A tryptophan on a loop marks this site on a PEGA domain-containing protein from Selenomonas, with a short hydrophobic helix on one side and a stretch of β-sheet farther off. The binder is an 89-residue minibinder.

Target: MDSTNNAQLTTNTEPAIIEVYRISRYVGMLCACKVYLDDTEIGRISNGDKQRFEVPLGLHEIRIKMNWSFLKSRPFSFKINNGDFIRLRFDFTFGGFATITSWWMVKAIFSGGKVIKIEQY

Starting binder: SKLLLIILIIIELLVITQAIRDEIDFPERREERRRIKRAQERGGPGPYPYYVYYEYNEEADEAAYRANKIYLRYHIIIAIILIIILAAA

All structures here are computed, and every outcome is a prediction drawn from them, with nothing measured.

The binder's first helix initially runs past the target's Met105, Trp104, Trp68 and Leu30. Its second helix meets the target's Met29, while a loop and strand lie along the sheet.

## Trial 1: Arg33→Lys

Arg33, in the binder's first helix, hydrogen-bonds to the target's Ser46. Modeled as lysine, it appears to leave binding unaffected. Lysine keeps the bond and the positive charge, which may explain the tie. The starting design stays.

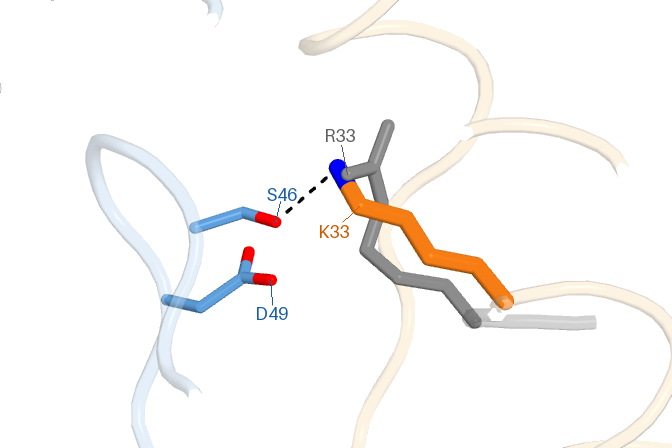
Arg33→Lys near the target's Ser46 and Asp49, with the old side chain gray, the new one orange and target residues blue. Only one of the repeated predictions is pictured each time, with dashes for its possible hydrogen bonds; the text goes by what most predictions agree on, which may be fewer bonds.

## Trial 2: Arg29→Asn + Tyr51→Leu

The binder's Arg29 only grazes the target's Leu30 and Ala32, and its loop residue Tyr51 brushes the target's Arg52 and Phe53. Predicted binding improves greatly, and both changes carry forward.

Asn29 still makes only light contact, but Leu51 settles against the target's Gln51 and Phe53. Nearby, the binder's Tyr48 gains a hydrogen bond to the target's Glu41. Smaller side chains may let the surfaces fit more closely, though neither change can be credited alone.

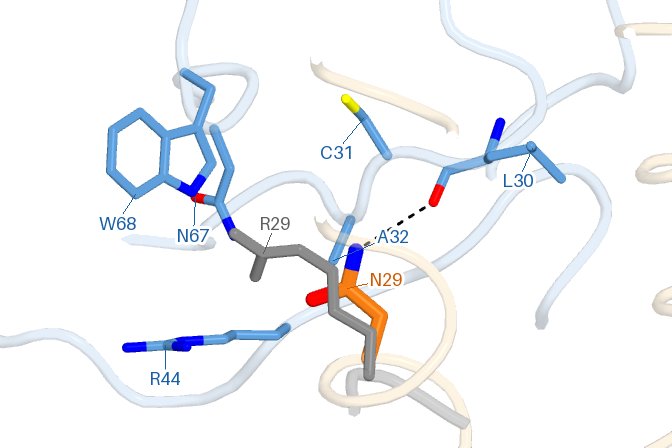
Arg29→Asn beside the target's Leu30, Cys31 and Ala32.

## Trial 3: Asp25→Leu + Asn68→Trp

The binder's Asp25 touches and hydrogen-bonds to the target's Trp68, and its second-helix Asn68 rests on the target's Met29 and Leu30. Predicted affinity barely moves, and neither change is kept. Both replacements meet the same partners, with Leu25 giving up the hydrogen bond. Added hydrophobic surface may offset lost polar contact.

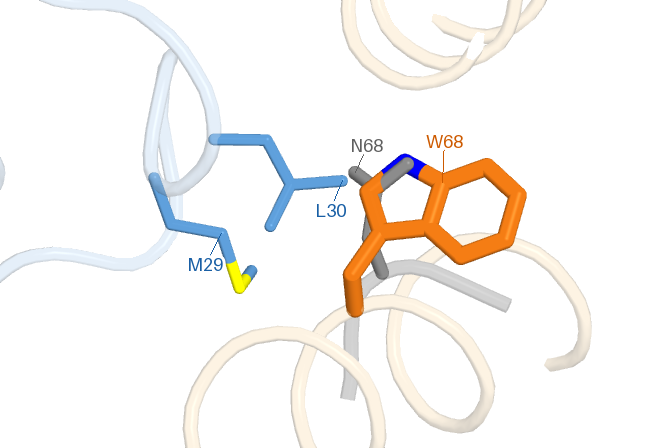
Asn68→Trp beside the target's Met29 and Leu30.

## Trial 4: Phe26→Trp

Phe26, in the binder's first helix, lies against the target's Leu30. This variant is predicted to outperform the best design so far, and replaces it.

Tryptophan keeps that contact, while the binder's Asp22 gains a bond to the target's Met29 backbone and its Gln18 reaches the target's Trp104. The larger ring may help by adjusting how the whole helix sits.

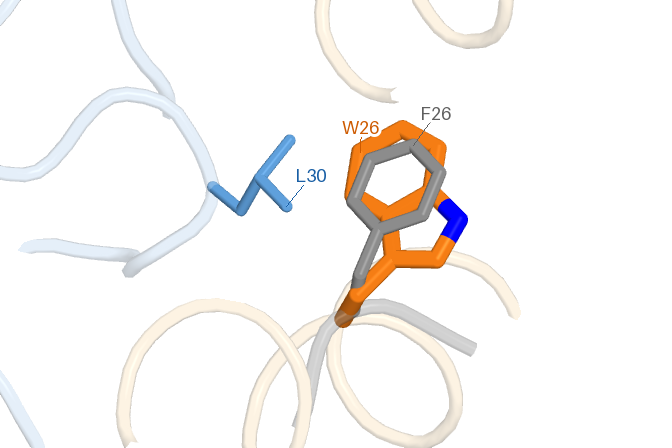
Phe26→Trp beside the target's Leu30.

## Trial 5: Gln18→Leu + Ala67→Trp

The binder's Gln18 bonds to the target's Trp68 backbone and touches Ser69 and Trp104; its Ala67 touches the target's Met29. The pair leaves predicted binding about unchanged and is dropped. Leu18 trades the bond for packing on the target's Trp104 and Met105, and Trp67 meets the target's Tyr26 instead, apparently an even exchange overall.

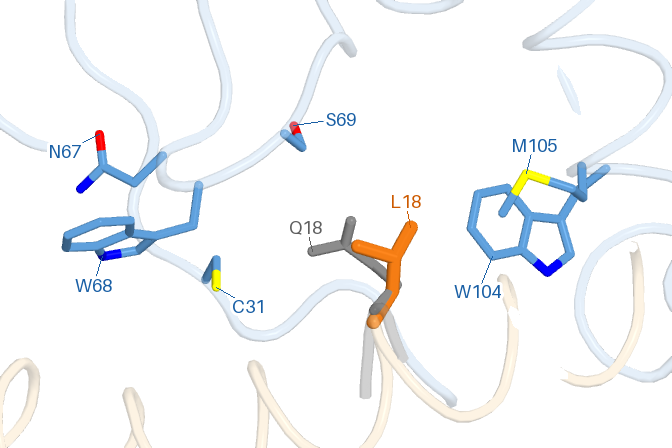
Gln18→Leu among the target's Trp68, Ser69, Trp104 and Met105.

## Trial 6: Glu12→Asp + Arg21→Leu

In the binder's first helix, Glu12 hydrogen-bonds to the target's Ser102 and Arg21 leans on the target's Trp68. The modeled changes appear to make little difference to binding, and are not kept. Both contacts survive, suggesting that a shorter acid and a plain hydrocarbon can do the same jobs.

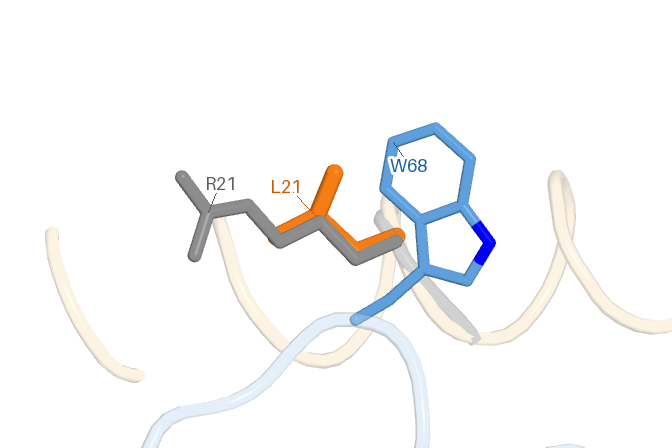
Arg21→Leu beside the target's Trp68.

## Trial 7: Asn29→Phe

In the best design so far, the binder's Asn29 hydrogen-bonds to the target's Ser46 and Leu30 backbone. With phenylalanine, predicted binding deteriorates sharply, so asparagine stays.

The ring touches the target's Ala32 and Ser46 but can make neither bond, and the binder's Gln18 loses its hold on the target's Trp68 and Trp104. Bulk here probably displaces the helix.

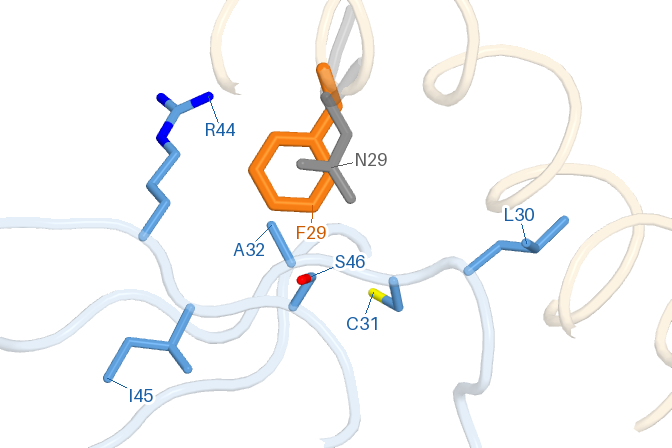
Asn29→Phe near the target's Leu30, Ala32 and Ser46.

## Trial 8: Leu14→Phe + Val15→Thr

The binder's Leu14 rests on the target's Met105, while its Val15 nestles among Ser102, Trp104 and Met105. Predicted affinity falls steeply, and the pair is dropped.

Phe14 still reaches the methionine, but Thr15 exchanges valine's packing for a hydrogen bond to the target's Ser102. A hydroxyl may be a poor fit for this hydrophobic patch, though the phenylalanine could share the blame.

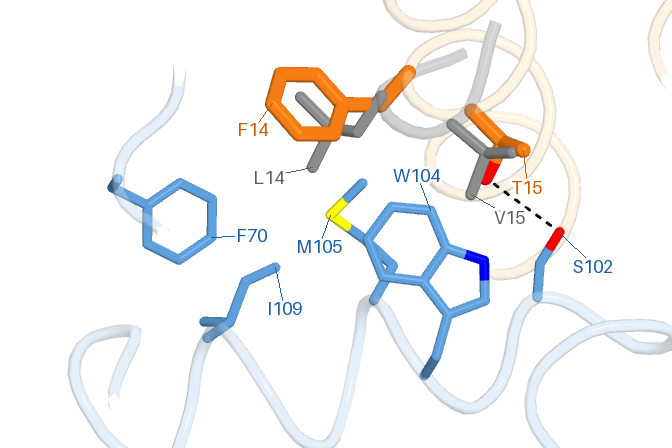
Leu14→Phe + Val15→Thr against the target's Ser102, Trp104 and Met105.

## Trial 9: Val15→Ile

The binder's Val15, packed against the target's Ser102, Trp104 and Met105, grows by one carbon. This variant is predicted to bind less well than the best design so far, and valine stays.

Isoleucine touches the same residues, but the binder's Ile11 and Gln18 lose contacts on either side. The space seems tight enough that even this addition nudges the helix away.

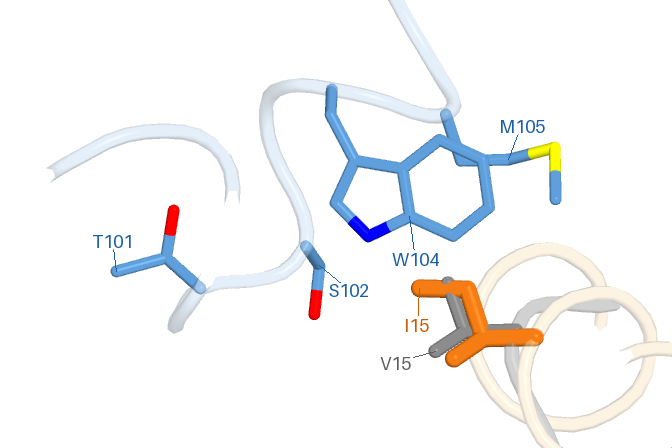
Val15→Ile against the target's Ser102, Trp104 and Met105.

## Trial 10: Gln18→His

The binder's Gln18 bonds to the target's Trp68 backbone and contacts Ser69 and Trp104. Histidine leaves predicted binding essentially unchanged and is not adopted. It keeps the packing and bonds to the target's Ser69 instead, so this position appears fairly tolerant.

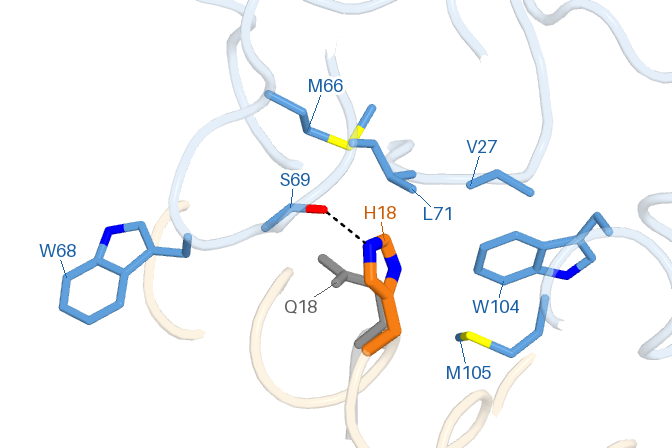
Gln18→His among the target's Trp68, Ser69 and Trp104.

## Trial 11: Val15→Gln

A longer, polar side chain replaces the binder's Val15 against the target's Ser102, Trp104 and Met105. In the model it appears to impair binding severely, and it is discarded.

Glutamine hydrogen-bonds to the target's Ser102 and Trp104 but loses Met105. Polar bonds, which must compete with water, seem a poor substitute for snug hydrophobic packing here.

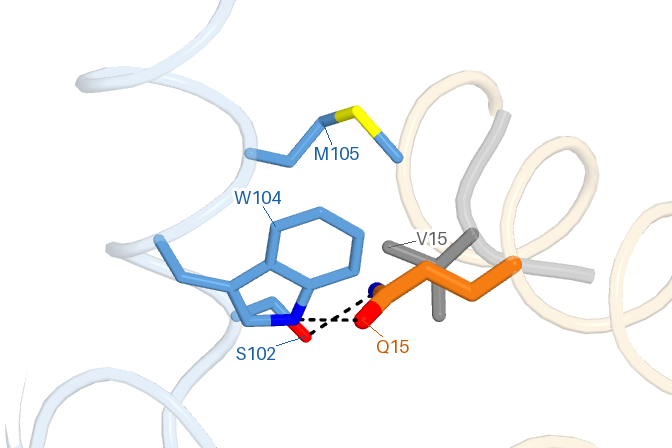
Val15→Gln against the target's Ser102, Trp104 and Met105.

## Trial 12: Asn29→Phe + Val52→Ser

The binder's Asn29 bonds to the target's Leu30 backbone and Ser46. Its strand residue Val52 pairs backbone to backbone with the target's Arg52 and packs on Arg52 and Phe53. Predicted binding declines heavily, and neither change is kept.

Phe29 again replaces hydrogen bonds with packing. Ser52 preserves the strand pairing but leaves the target's Phe53 for Glu54. Since Phe29 alone was very costly, serine's own effect is unclear.

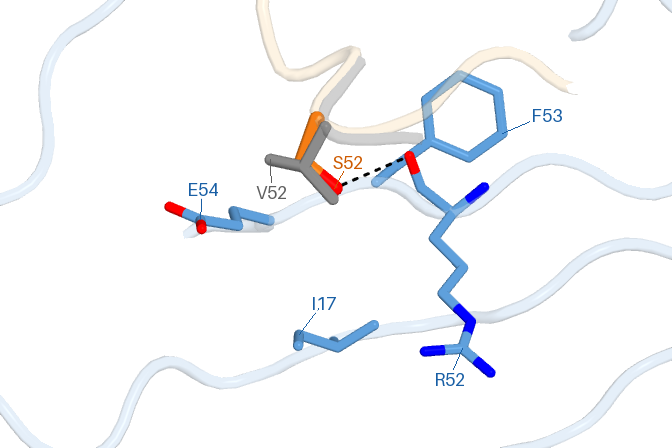
Val52→Ser beside the target's Arg52, Phe53 and Glu54.

## Trial 13: Asn29→Trp

Tryptophan replaces the binder's Asn29, which bonds to the target's Leu30 backbone and Ser46. Predicted affinity drops a long way, and asparagine remains.

The indole keeps a bond to the target's Ser46 and touches Ala32 and Arg44, yet the binder's Gln18 and Asp22 lose bonds to the target's backbone. As with phenylalanine, size is the likely problem.

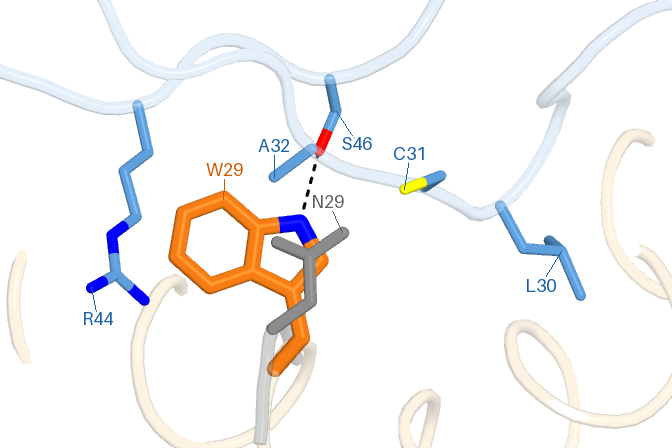
Asn29→Trp near the target's Ala32, Arg44 and Ser46.

## Trial 14: Arg33→Lys + Ala63→Lys

The binder's Arg33 touches and bonds to the target's Ser46, while Ala63, in its second helix, has no lasting target contact. This variant is predicted to bind better than the best design so far, and both changes carry forward.

Lys33 forms a salt bridge with the target's Asp49, and Lys63 stays off the interface. The bridge is a plausible cause, but Lys33 alone was neutral in the starting design, so the gain may depend on Lys63 or on the changes adopted since.

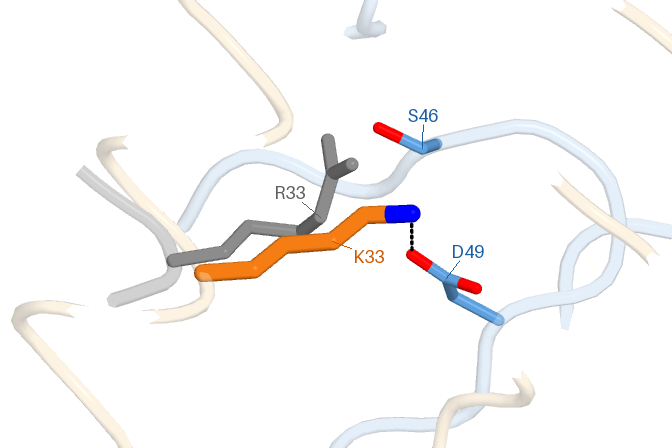
Arg33→Lys near the target's Ser46 and Asp49.

## Trial 15: Val15→Arg + Leu51→Phe

The binder's Val15 packs on the target's Ser102, Trp104 and Met105, and its Leu51 on the target's Gln51 and Phe53. The pair greatly weakens predicted binding and is dropped.

Arg15 bonds to the target's Ser102 and Ile100 backbone but abandons the packing, and the binder's Ile11 loses the target's Met105 and Val106. Phe51 loses the target's Phe53. Either lost hydrophobic contact could be responsible.

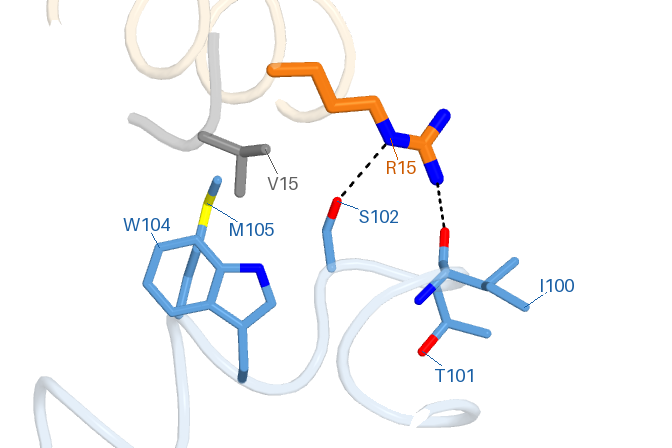
Val15→Arg near the target's Ile100, Ser102, Trp104 and Met105.

## Trial 16: Tyr48→Arg

The binder's loop residue Tyr48 lies along the target's strand from Glu41 to Arg44, hydrogen-bonding to both those residues. Modeled arginine appears to damage binding badly, so tyrosine stays.

Arginine loses the bonds and touches only the target's Gly43 and Arg44. Placing a positive charge beside the latter probably adds repulsion.

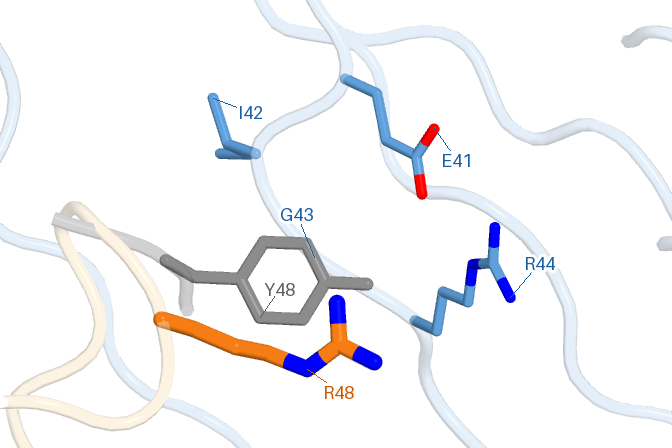
Tyr48→Arg along the target's Glu41, Ile42, Gly43 and Arg44.

## Trial 17: Tyr48→Gln

Neutral glutamine replaces the binder's Tyr48 along the same target strand, Glu41 to Arg44. Predicted binding is much poorer, and the change is discarded.

Glutamine merely skims the target's Ile42. Repulsion cannot explain this loss, so both replacements probably suffer from losing tyrosine's broad ring and hydrogen bonds.

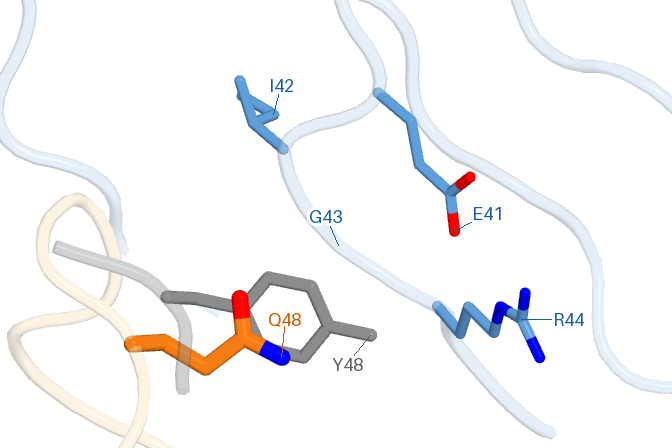
Tyr48→Gln along the target's Glu41, Ile42, Gly43 and Arg44.

## The resulting design

The overall best comes from trial 14 and carries Phe26→Trp + Arg29→Asn + Arg33→Lys + Tyr51→Leu + Ala63→Lys. It is predicted to bind far better than the start, with a confidently modeled interface.

Final binder: SKLLLIILIIIELLVITQAIRDEIDWPENREEKRRIKRAQERGGPGPYPYLVYYEYNEEADEKAYRANKIYLRYHIIIAIILIIILAAA

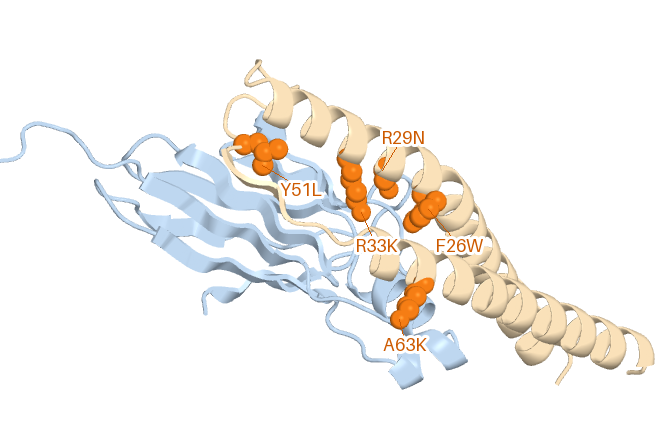
The final complex, with the target pale blue, the binder pale orange and side chains that differ from the start as orange spheres.

## What this target wants

The predictions favor a small hydrophobic side chain at binder position 15, against the target's Trp104 and Met105, supported by the binder's Ile11 and Leu14. Every variant replacing that valine fares worse, especially those with polar or charged replacements.

At the sheet, they favor tyrosine at binder position 48 over arginine or glutamine. The binder's Tyr50, Leu51 and Val52 cover the target's Phe53, and its strand pairs with the target's backbone.

In between, they favor compact, polar asparagine at binder position 29, where aromatic rings are best avoided. Tryptophan is preferred at binder position 26, perhaps indirectly, since it is not among the final model's contacts. Lysine at binder position 33, facing the target's Asp49, is favored in combination with Lys63. Binder positions 12, 18, 21, 25, 67 and 68 look more forgiving, although most were changed only in pairs.